Target: DUF551 domain-containing protein from Neisseriaceae (possibly a single domain of it)

Target sequence: MTPERIEQERLAFEERMAELYPTNPQTERVGEEYSRLGTQYKWEGWQARAAQSEWISVEDRLPEAGENILIILGKGRCVRCSIYEPELEEFERLDVTHWQPFRPPAADPAA

Starting minibinder sequence: GMSLADKVVEKLRKIYEDNGIDPPDLKFAEEVVRDVLNGNEAEVQPSKNFNFTLSSIEDAFAVLSLQFPELDEEELDELLEEVEEEMQ

In silico complex, binder last:
Amino acid sequence: MTPERIEQERLAFEERMAELYPTNPQTERVGEEYSRLGTQYKWEGWQARAAQSEWISVEDRLPEAGENILIILGKGRCVRCSIYEPELEEFERLDVTHWQPFRPPAADPAA
Amino acid sequence: GMSLADKVVEKLRKIYEDNGIDPPDLKFAEEVVRDVLNGNEAEVQPSKNFNFTLSSIEDAFAVLSLQFPELDEEELDELLEEVEEEMQ
């Protein structure tokens, strides 16, 4: 993850900690590490889960032409599609910032 | 008799009319809704470059929300719930 993405994930993590533990979220830090080991372990798990995200920024990498992908349209609705000529401008026209490969279950390549 | 797809199109038309907007041509909406309600996976190209693969009425409504941005999202959500109840 980029430093900008790590900062975004850190903000989301701390907001979640405040929701779960409103009296004392335990999010004090010394440098880049949380002072409470329990919080630091939760943060490390949060980062590991976020790094497993299959959502790819269109600014980082575009899908291949004709590849089946998932996109998130406005208001958070996830749809399946493909694009014939993958260019950044085409995704920007739909306000799409991220995509993920679609892998249907049941496919049997041995046939 | 009026199909479920026809009912959806008529309710979309009413949503426009209730908001004081003349309804646009809803042939695209009719075709998309009919295809998915018949249980088919539909491939649709609302633009030259994107091909959407729709397999559920929820997918269809996502494309409708994109194609018809003047429709109120709460009314679309209510319509989707009504359609899903009738499909049961």

All structures and outcomes here were computed by structure prediction, and none was measured in an assay.

## Variant 1

Glu58→Tyr/Leu66→Val versus the starting design, the first reference: predicted binding was equivalent. Both positions lie in binder helix 3. Tyr58 rested against target Arg77, which the glutamate had only grazed, while the shorter Val66 lost most of the leucine's contact with target Leu73 and Leu94. A gain and a loss may have cancelled. Neither mutation was kept.

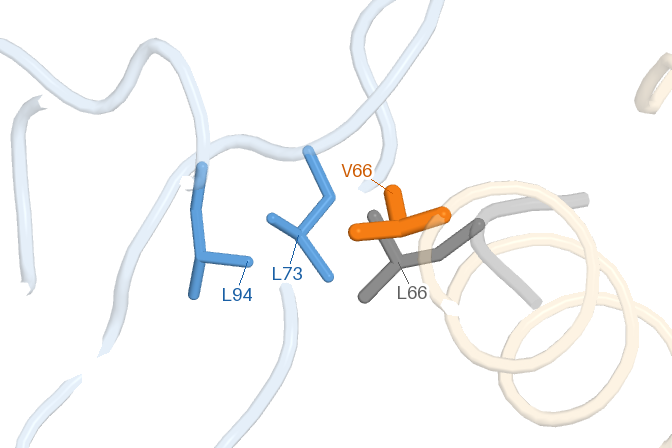
Leu66→Val beside target Leu73 and Leu94, with the old side chain gray, the new one orange and target residues blue. In every panel, a dashed line is a polar contact in that particular model; the text goes by what most predictions agree on, which may be fewer bonds.

## Variant 2

Ala60→Val was examined in binder helix 3, and it enhanced predicted binding. Neither residue made lasting contact with the target, so the contacts do not explain the gain. The larger side chain may have steadied the binder's own fold. This variant became the reference.

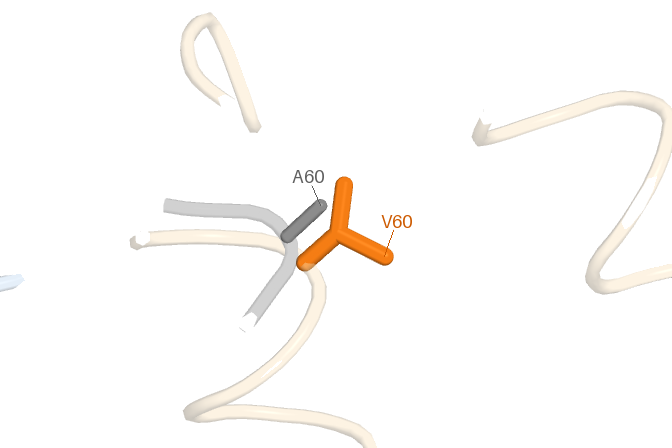
Ala60→Val, with no target residue close enough to draw.

## Variant 3

If tested, Asn51→Leu would be expected to come out level with the reference. This residue in binder strand 2 kept its backbone hydrogen bonding with target Ser82, and leucine added contact with target Tyr84. The position probably contributes mainly through its backbone. Asn51 stayed.

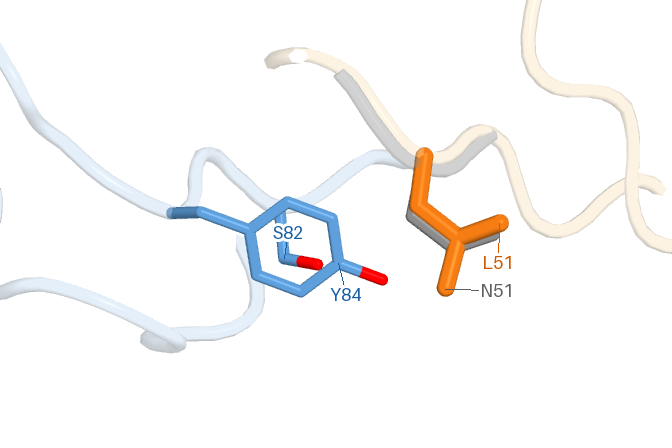
Asn51→Leu beside target Ser82 and Tyr84.

## Variant 4

Ser65→Asp/Leu66→Val, compared with the reference, was predicted to enhance affinity. In binder helix 3, Ser65 had offered the target nothing, whereas Asp65 lay against target Lys75 and formed a salt bridge with Arg77. Val66 touched target Leu73 and Leu94, where the leucine in this reference reached only Leu94. An acid beside two basic residues is a plausible source of the gain, although neither mutation was tried alone. Both entered the reference.

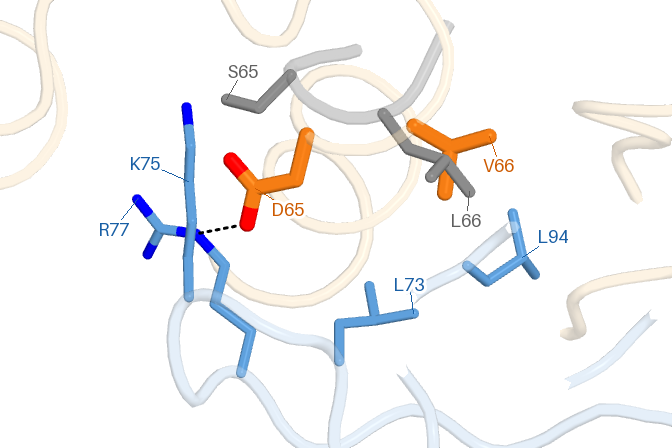
Ser65→Asp/Leu66→Val beside target Leu73, Lys75, Arg77 and Leu94.

## Variant 5

Phe52→Trp/Leu54→Phe versus the reference: predicted binding was far weaker. In binder strand 2, Phe52 had nestled among target Ile71, Leu73, Val79 and Cys81. Tryptophan traded Leu73 for Leu94, and Phe54 lost the leucine's faint contact with target Val79. Binder helix 3 also lost several contacts, suggesting that the added bulk shifted it. The pair was dropped.

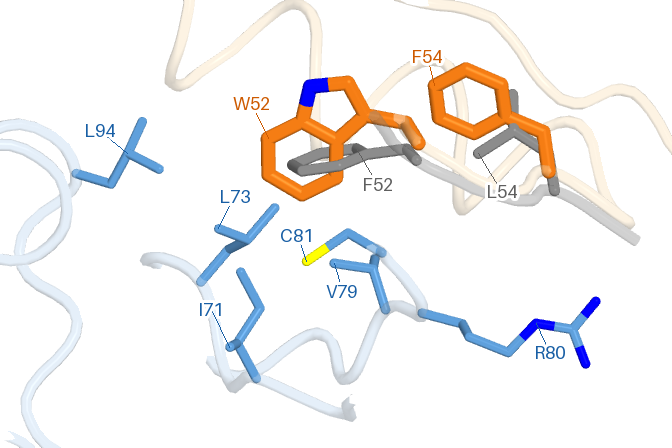
Phe52→Trp/Leu54→Phe beside target Ile71, Leu73, Val79, Arg80, Cys81 and Leu94.

## Variant 6

Lys7→Arg was examined in binder helix 1, and it diminished predicted binding. Both side chains are positive and neither engaged the target. Binder Asn49, Phe50 and Phe52 each lost a contact, but nothing clearly linked those losses to the mutation. Lys7 stayed.

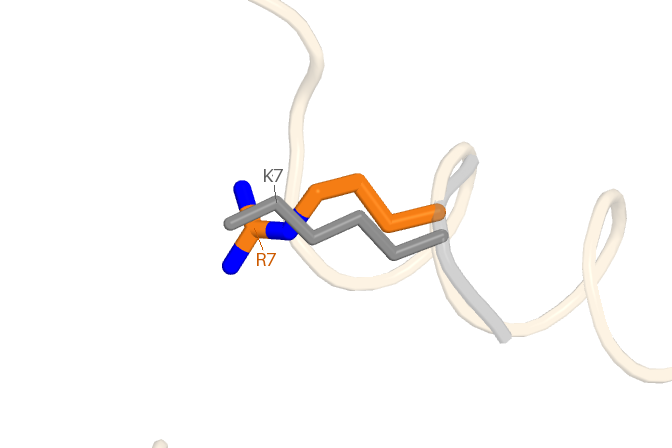
Lys7→Arg, with the old binder laid onto the new pose and no target residue close enough to draw.

## Variant 7

In a test, Val32→Leu/Ala42→Leu would be expected to come out ahead of the reference. These positions, in binder helix 2 and strand 1, did not engage the target before or after. Better filling of the binder's interior is a possible reason, though the contacts give no explanation. Both leucines were carried into the new reference.

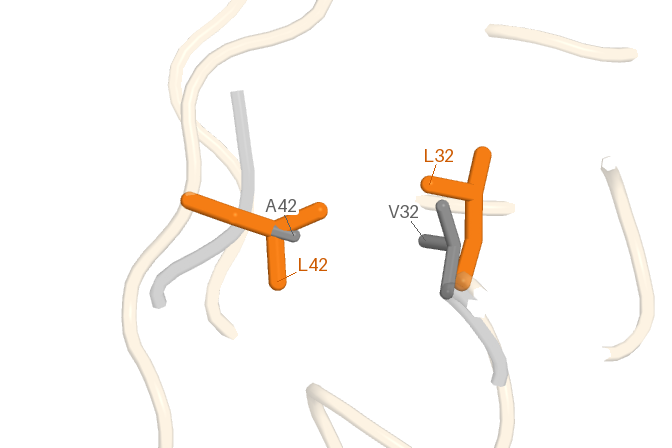
Val32→Leu/Ala42→Leu, with the old binder laid onto the new pose and no target residue close enough to draw.

## Variant 8

Phe52→Trp/Glu73→Lys, compared with the reference, was predicted to reduce affinity sharply. Trp52 again reached target Leu94, this time giving up Ile71. In binder helix 4, Lys73 still touched target Lys75 but lost the glutamate's salt bridge to target Arg77. Both the larger ring and a positive charge near basic residues could have hurt. Neither was kept.

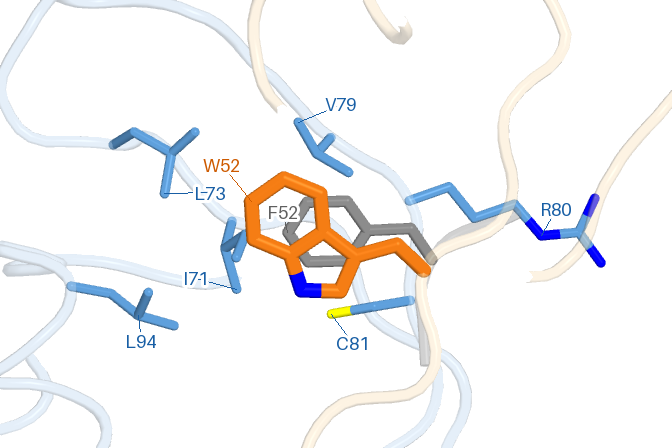
Phe52→Trp beside target Ile71, Leu73, Val79, Arg80, Cys81 and Leu94.

## Variant 9

Phe52→Trp/Leu80→Ile versus the reference: predicted binding was far weaker. Trp52 lost target Ile71 and gained no new partner. In binder helix 4, Leu80 had leaned on target Tyr41, while isoleucine only brushed target Arg77. The pair was dropped. Every Trp52 variant so far had fared badly, suggesting a poor fit, though each carried a second mutation.

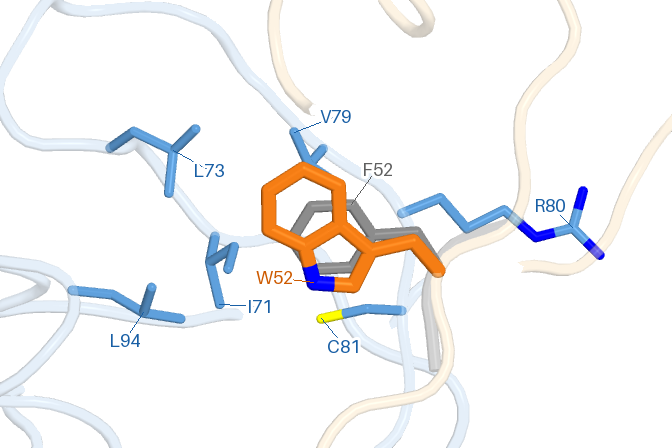
Phe52→Trp beside target Ile71, Leu73, Val79, Arg80, Cys81 and Leu94.

## Variant 10

Glu78→Asp/Glu84→Leu was examined in binder helix 4, and it diminished predicted binding. Asp78 formed a new salt bridge with target Arg36, and Leu84 settled against target Leu37, where Glu84 had only skimmed Leu37 and Tyr41. However, binder Glu73 lost its salt bridge to target Arg77, which may have outweighed these additions. The reference was unchanged.

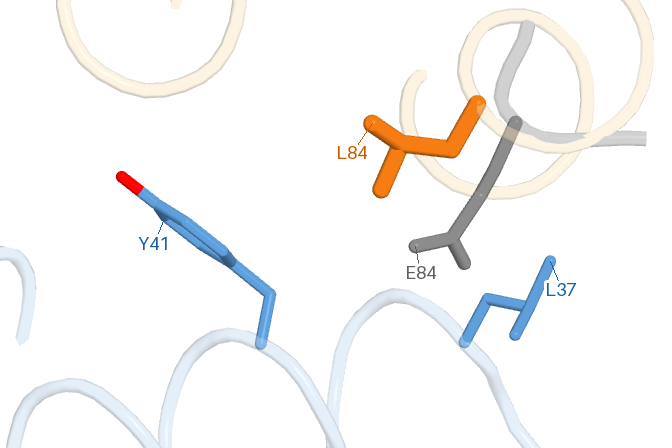
Glu84→Leu beside target Leu37 and Tyr41, with the old binder laid onto the new pose.

## Variant 11

If tested, Leu71→Arg/Glu84→Lys would be expected to fall behind the reference. The backbone of Leu71, in a binder loop, had hydrogen-bonded to target Lys75. Neither Arg71 nor Lys84 held any target contact, and binder Glu73 again lost its bridge to target Arg77. Extra positive charge may suit this basic surface poorly. Both were discarded.

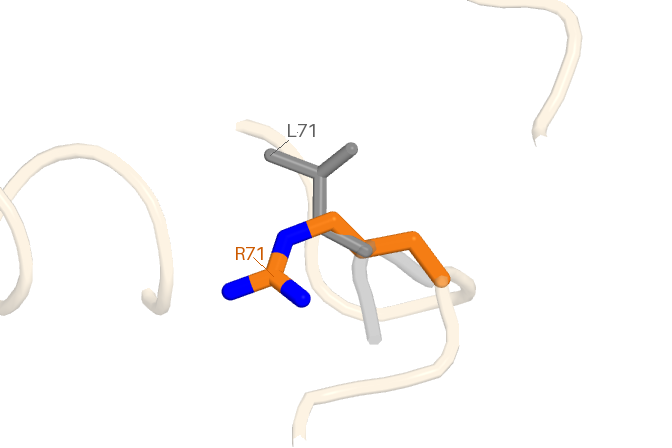
Leu71→Arg, with no target residue close enough to draw.

## Variant 12

Phe50→Thr/Glu81→Ile, compared with the reference, was predicted to reduce affinity greatly. Phe50, in binder strand 2, had covered target Cys81, Ile83, Glu90, Phe91 and Leu94. The small, polar threonine offered just a hydrogen bond to Glu90. In binder helix 4, Ile81 could not replace the glutamate's hydrogen bond to the backbone of target Leu37. Uncovering the largely hydrophobic patch was probably costly, and neither mutation was kept.

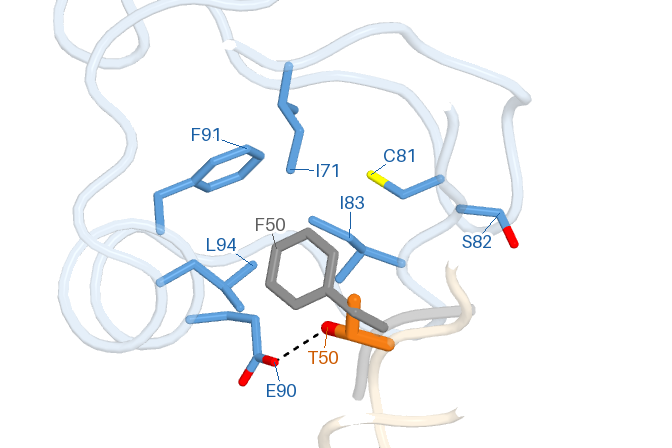
Phe50→Thr beside target Ile71, Cys81, Ser82, Ile83, Glu90, Phe91 and Leu94.

## Variant 13

Lys48→Tyr/Asp59→Val versus the reference: predicted binding was far weaker. Tyr48, in a binder loop, and Val59, in helix 3, turned glancing contacts with target Tyr84 and Val79, respectively, into firm ones. Yet binder Phe52, Phe61 and Ala62 lost their respective contacts with target Leu73, Arg77 and Val79. The new contacts may have come at the expense of the central fit. The pair was dropped.

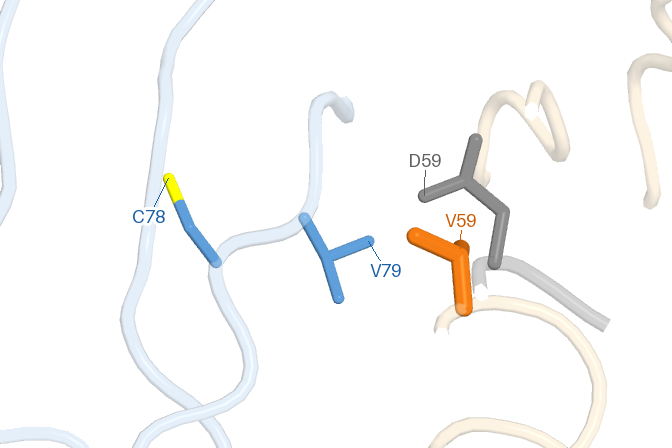
Asp59→Val beside target Cys78 and Val79.

## Variant 14

Ala62→Ile/Leu80→Glu was examined, and it greatly diminished predicted binding. In binder helix 3, Ile62 touched target Arg77 and Val79 as alanine had, but its neighbors Phe61 and Asp65 lost contacts, as though the bulk had pushed the helix away. Glu80 exchanged the leucine's contact with target Tyr41 for a salt bridge to target Arg77. Neither was retained.

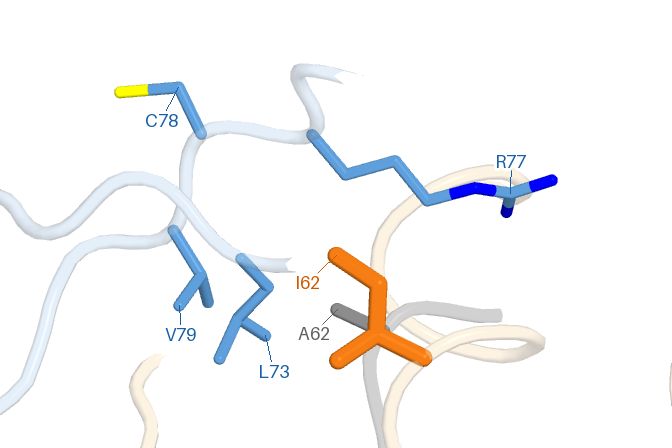
Ala62→Ile beside target Leu73, Arg77, Cys78 and Val79.

## Variant 15

In a test, Glu84→Asn would be expected to match the reference. Asparagine gave up the glutamate's marginal contacts with target Leu37 and Tyr41, suggesting that neither these nor the charge at this helix 4 position mattered much. The reference kept Glu84.

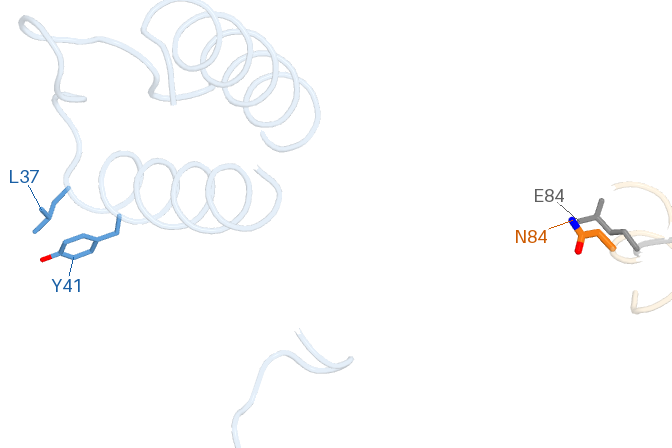
Glu84→Asn beside target Leu37 and Tyr41.

## Variant 16

Lys48→Ala/Asp59→Pro, compared with the reference, was predicted to reduce affinity steeply. Ala48 lost the lysine's light touch on target Tyr84, and Pro59 grazed only Val79 of the target's Cys78 and Val79. Binder Ala62 lost its contact with that valine, and binder Glu73 its bridge to target Arg77. Proline may have distorted helix 3, though the similar drop in variant 13 hints that Lys48 or Asp59 was itself useful. Both original residues stayed.

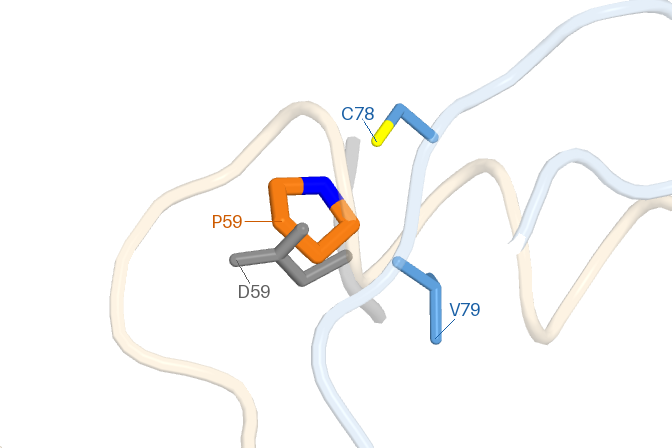
Asp59→Pro beside target Cys78 and Val79.

## Variant 17

Phe52→Ile/Glu74→Leu versus the reference: predicted binding was far weaker. Ile52 kept target Val79 and Cys81 but no longer reached Ile71 or Leu73. Position 74, in binder helix 4, was clear of the target with either residue. Together with the tryptophan variants, this suggested a site sized for phenylalanine. The pair was dropped.

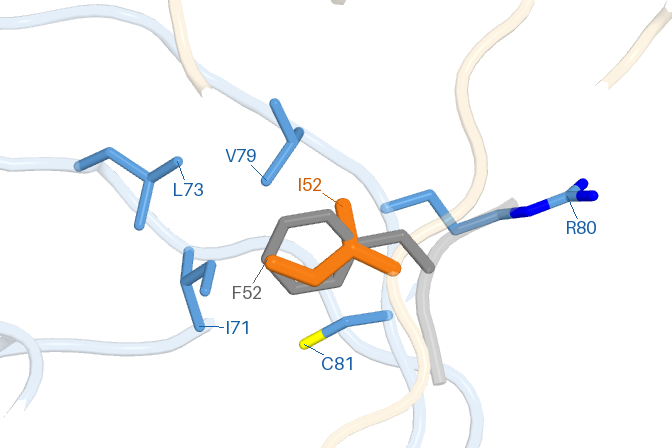
Phe52→Ile beside target Ile71, Leu73, Val79, Arg80 and Cys81.

## Variant 18

Ala62→Met/Glu74→Asp was examined, and it greatly diminished predicted binding. Met62 added target Leu73 to the alanine's partners, but binder Phe52 lost that same leucine and binder Phe61 lost target Arg77. Asp74, like the glutamate, did not engage the target. As with isoleucine, crowding at position 62 was a plausible cause. Neither was kept.

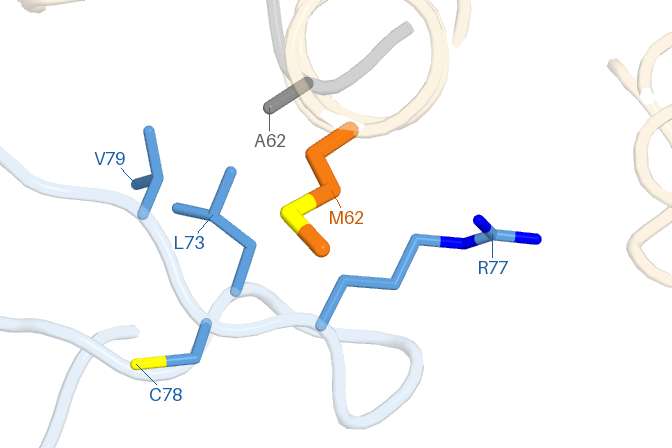
Ala62→Met beside target Leu73, Arg77, Cys78 and Val79.

## Final design

The best design was variant 7, carrying Val32→Leu/Ala42→Leu/Ala60→Val/Ser65→Asp/Leu66→Val. It was predicted to bind far better than the starting design, with a confidently modelled interface.

Final sequence: GMSLADKVVEKLRKIYEDNGIDPPDLKFAEELVRDVLNGNELEVQPSKNFNFTLSSIEDVFAVLDVQFPELDEEELDELLEEVEEEMQ

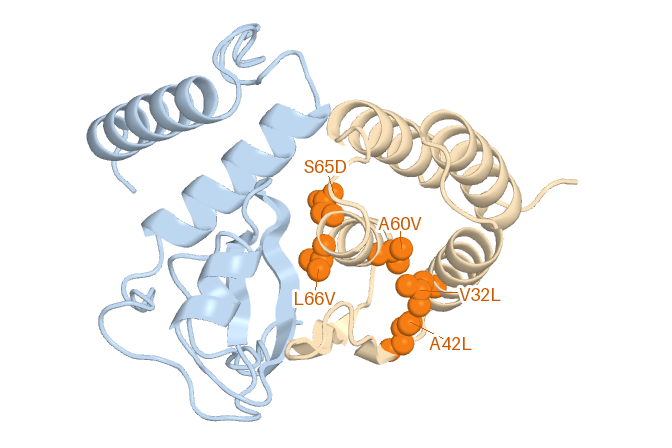
The whole final complex, with the target pale blue, the binder pale orange and the side chains that differ from the start as orange spheres.

## What the predictions favor

The predictions favor a binder whose residues 49, 51 and 53 pair through the backbone with target Tyr84, Ser82 and Arg80. Phenylalanines at binder positions 50 and 52 cover the adjoining hydrophobic surface, including target Ile71, Leu73, Val79, Cys81, Ile83, Phe91 and Leu94. Helix 3 appears to need a small residue at 62 and accommodates valine at 66.

Acidic binder residues suit the target's basic ones: Asp65, Glu73 and Asp77 bridge to target Arg77, and Glu41 to target Arg80. Binder Leu80 supplies a nonpolar partner for target Tyr41. Away from the interface, somewhat larger hydrophobic residues were favored at 60 and at 32 and 42 together.

The predictions argue against replacing either phenylalanine, enlarging Ala62, changing Lys48 and Asp59 together, or adding positive charge near target Lys75 and Arg77. These cautions rest on paired mutations, so individual effects remain uncertain.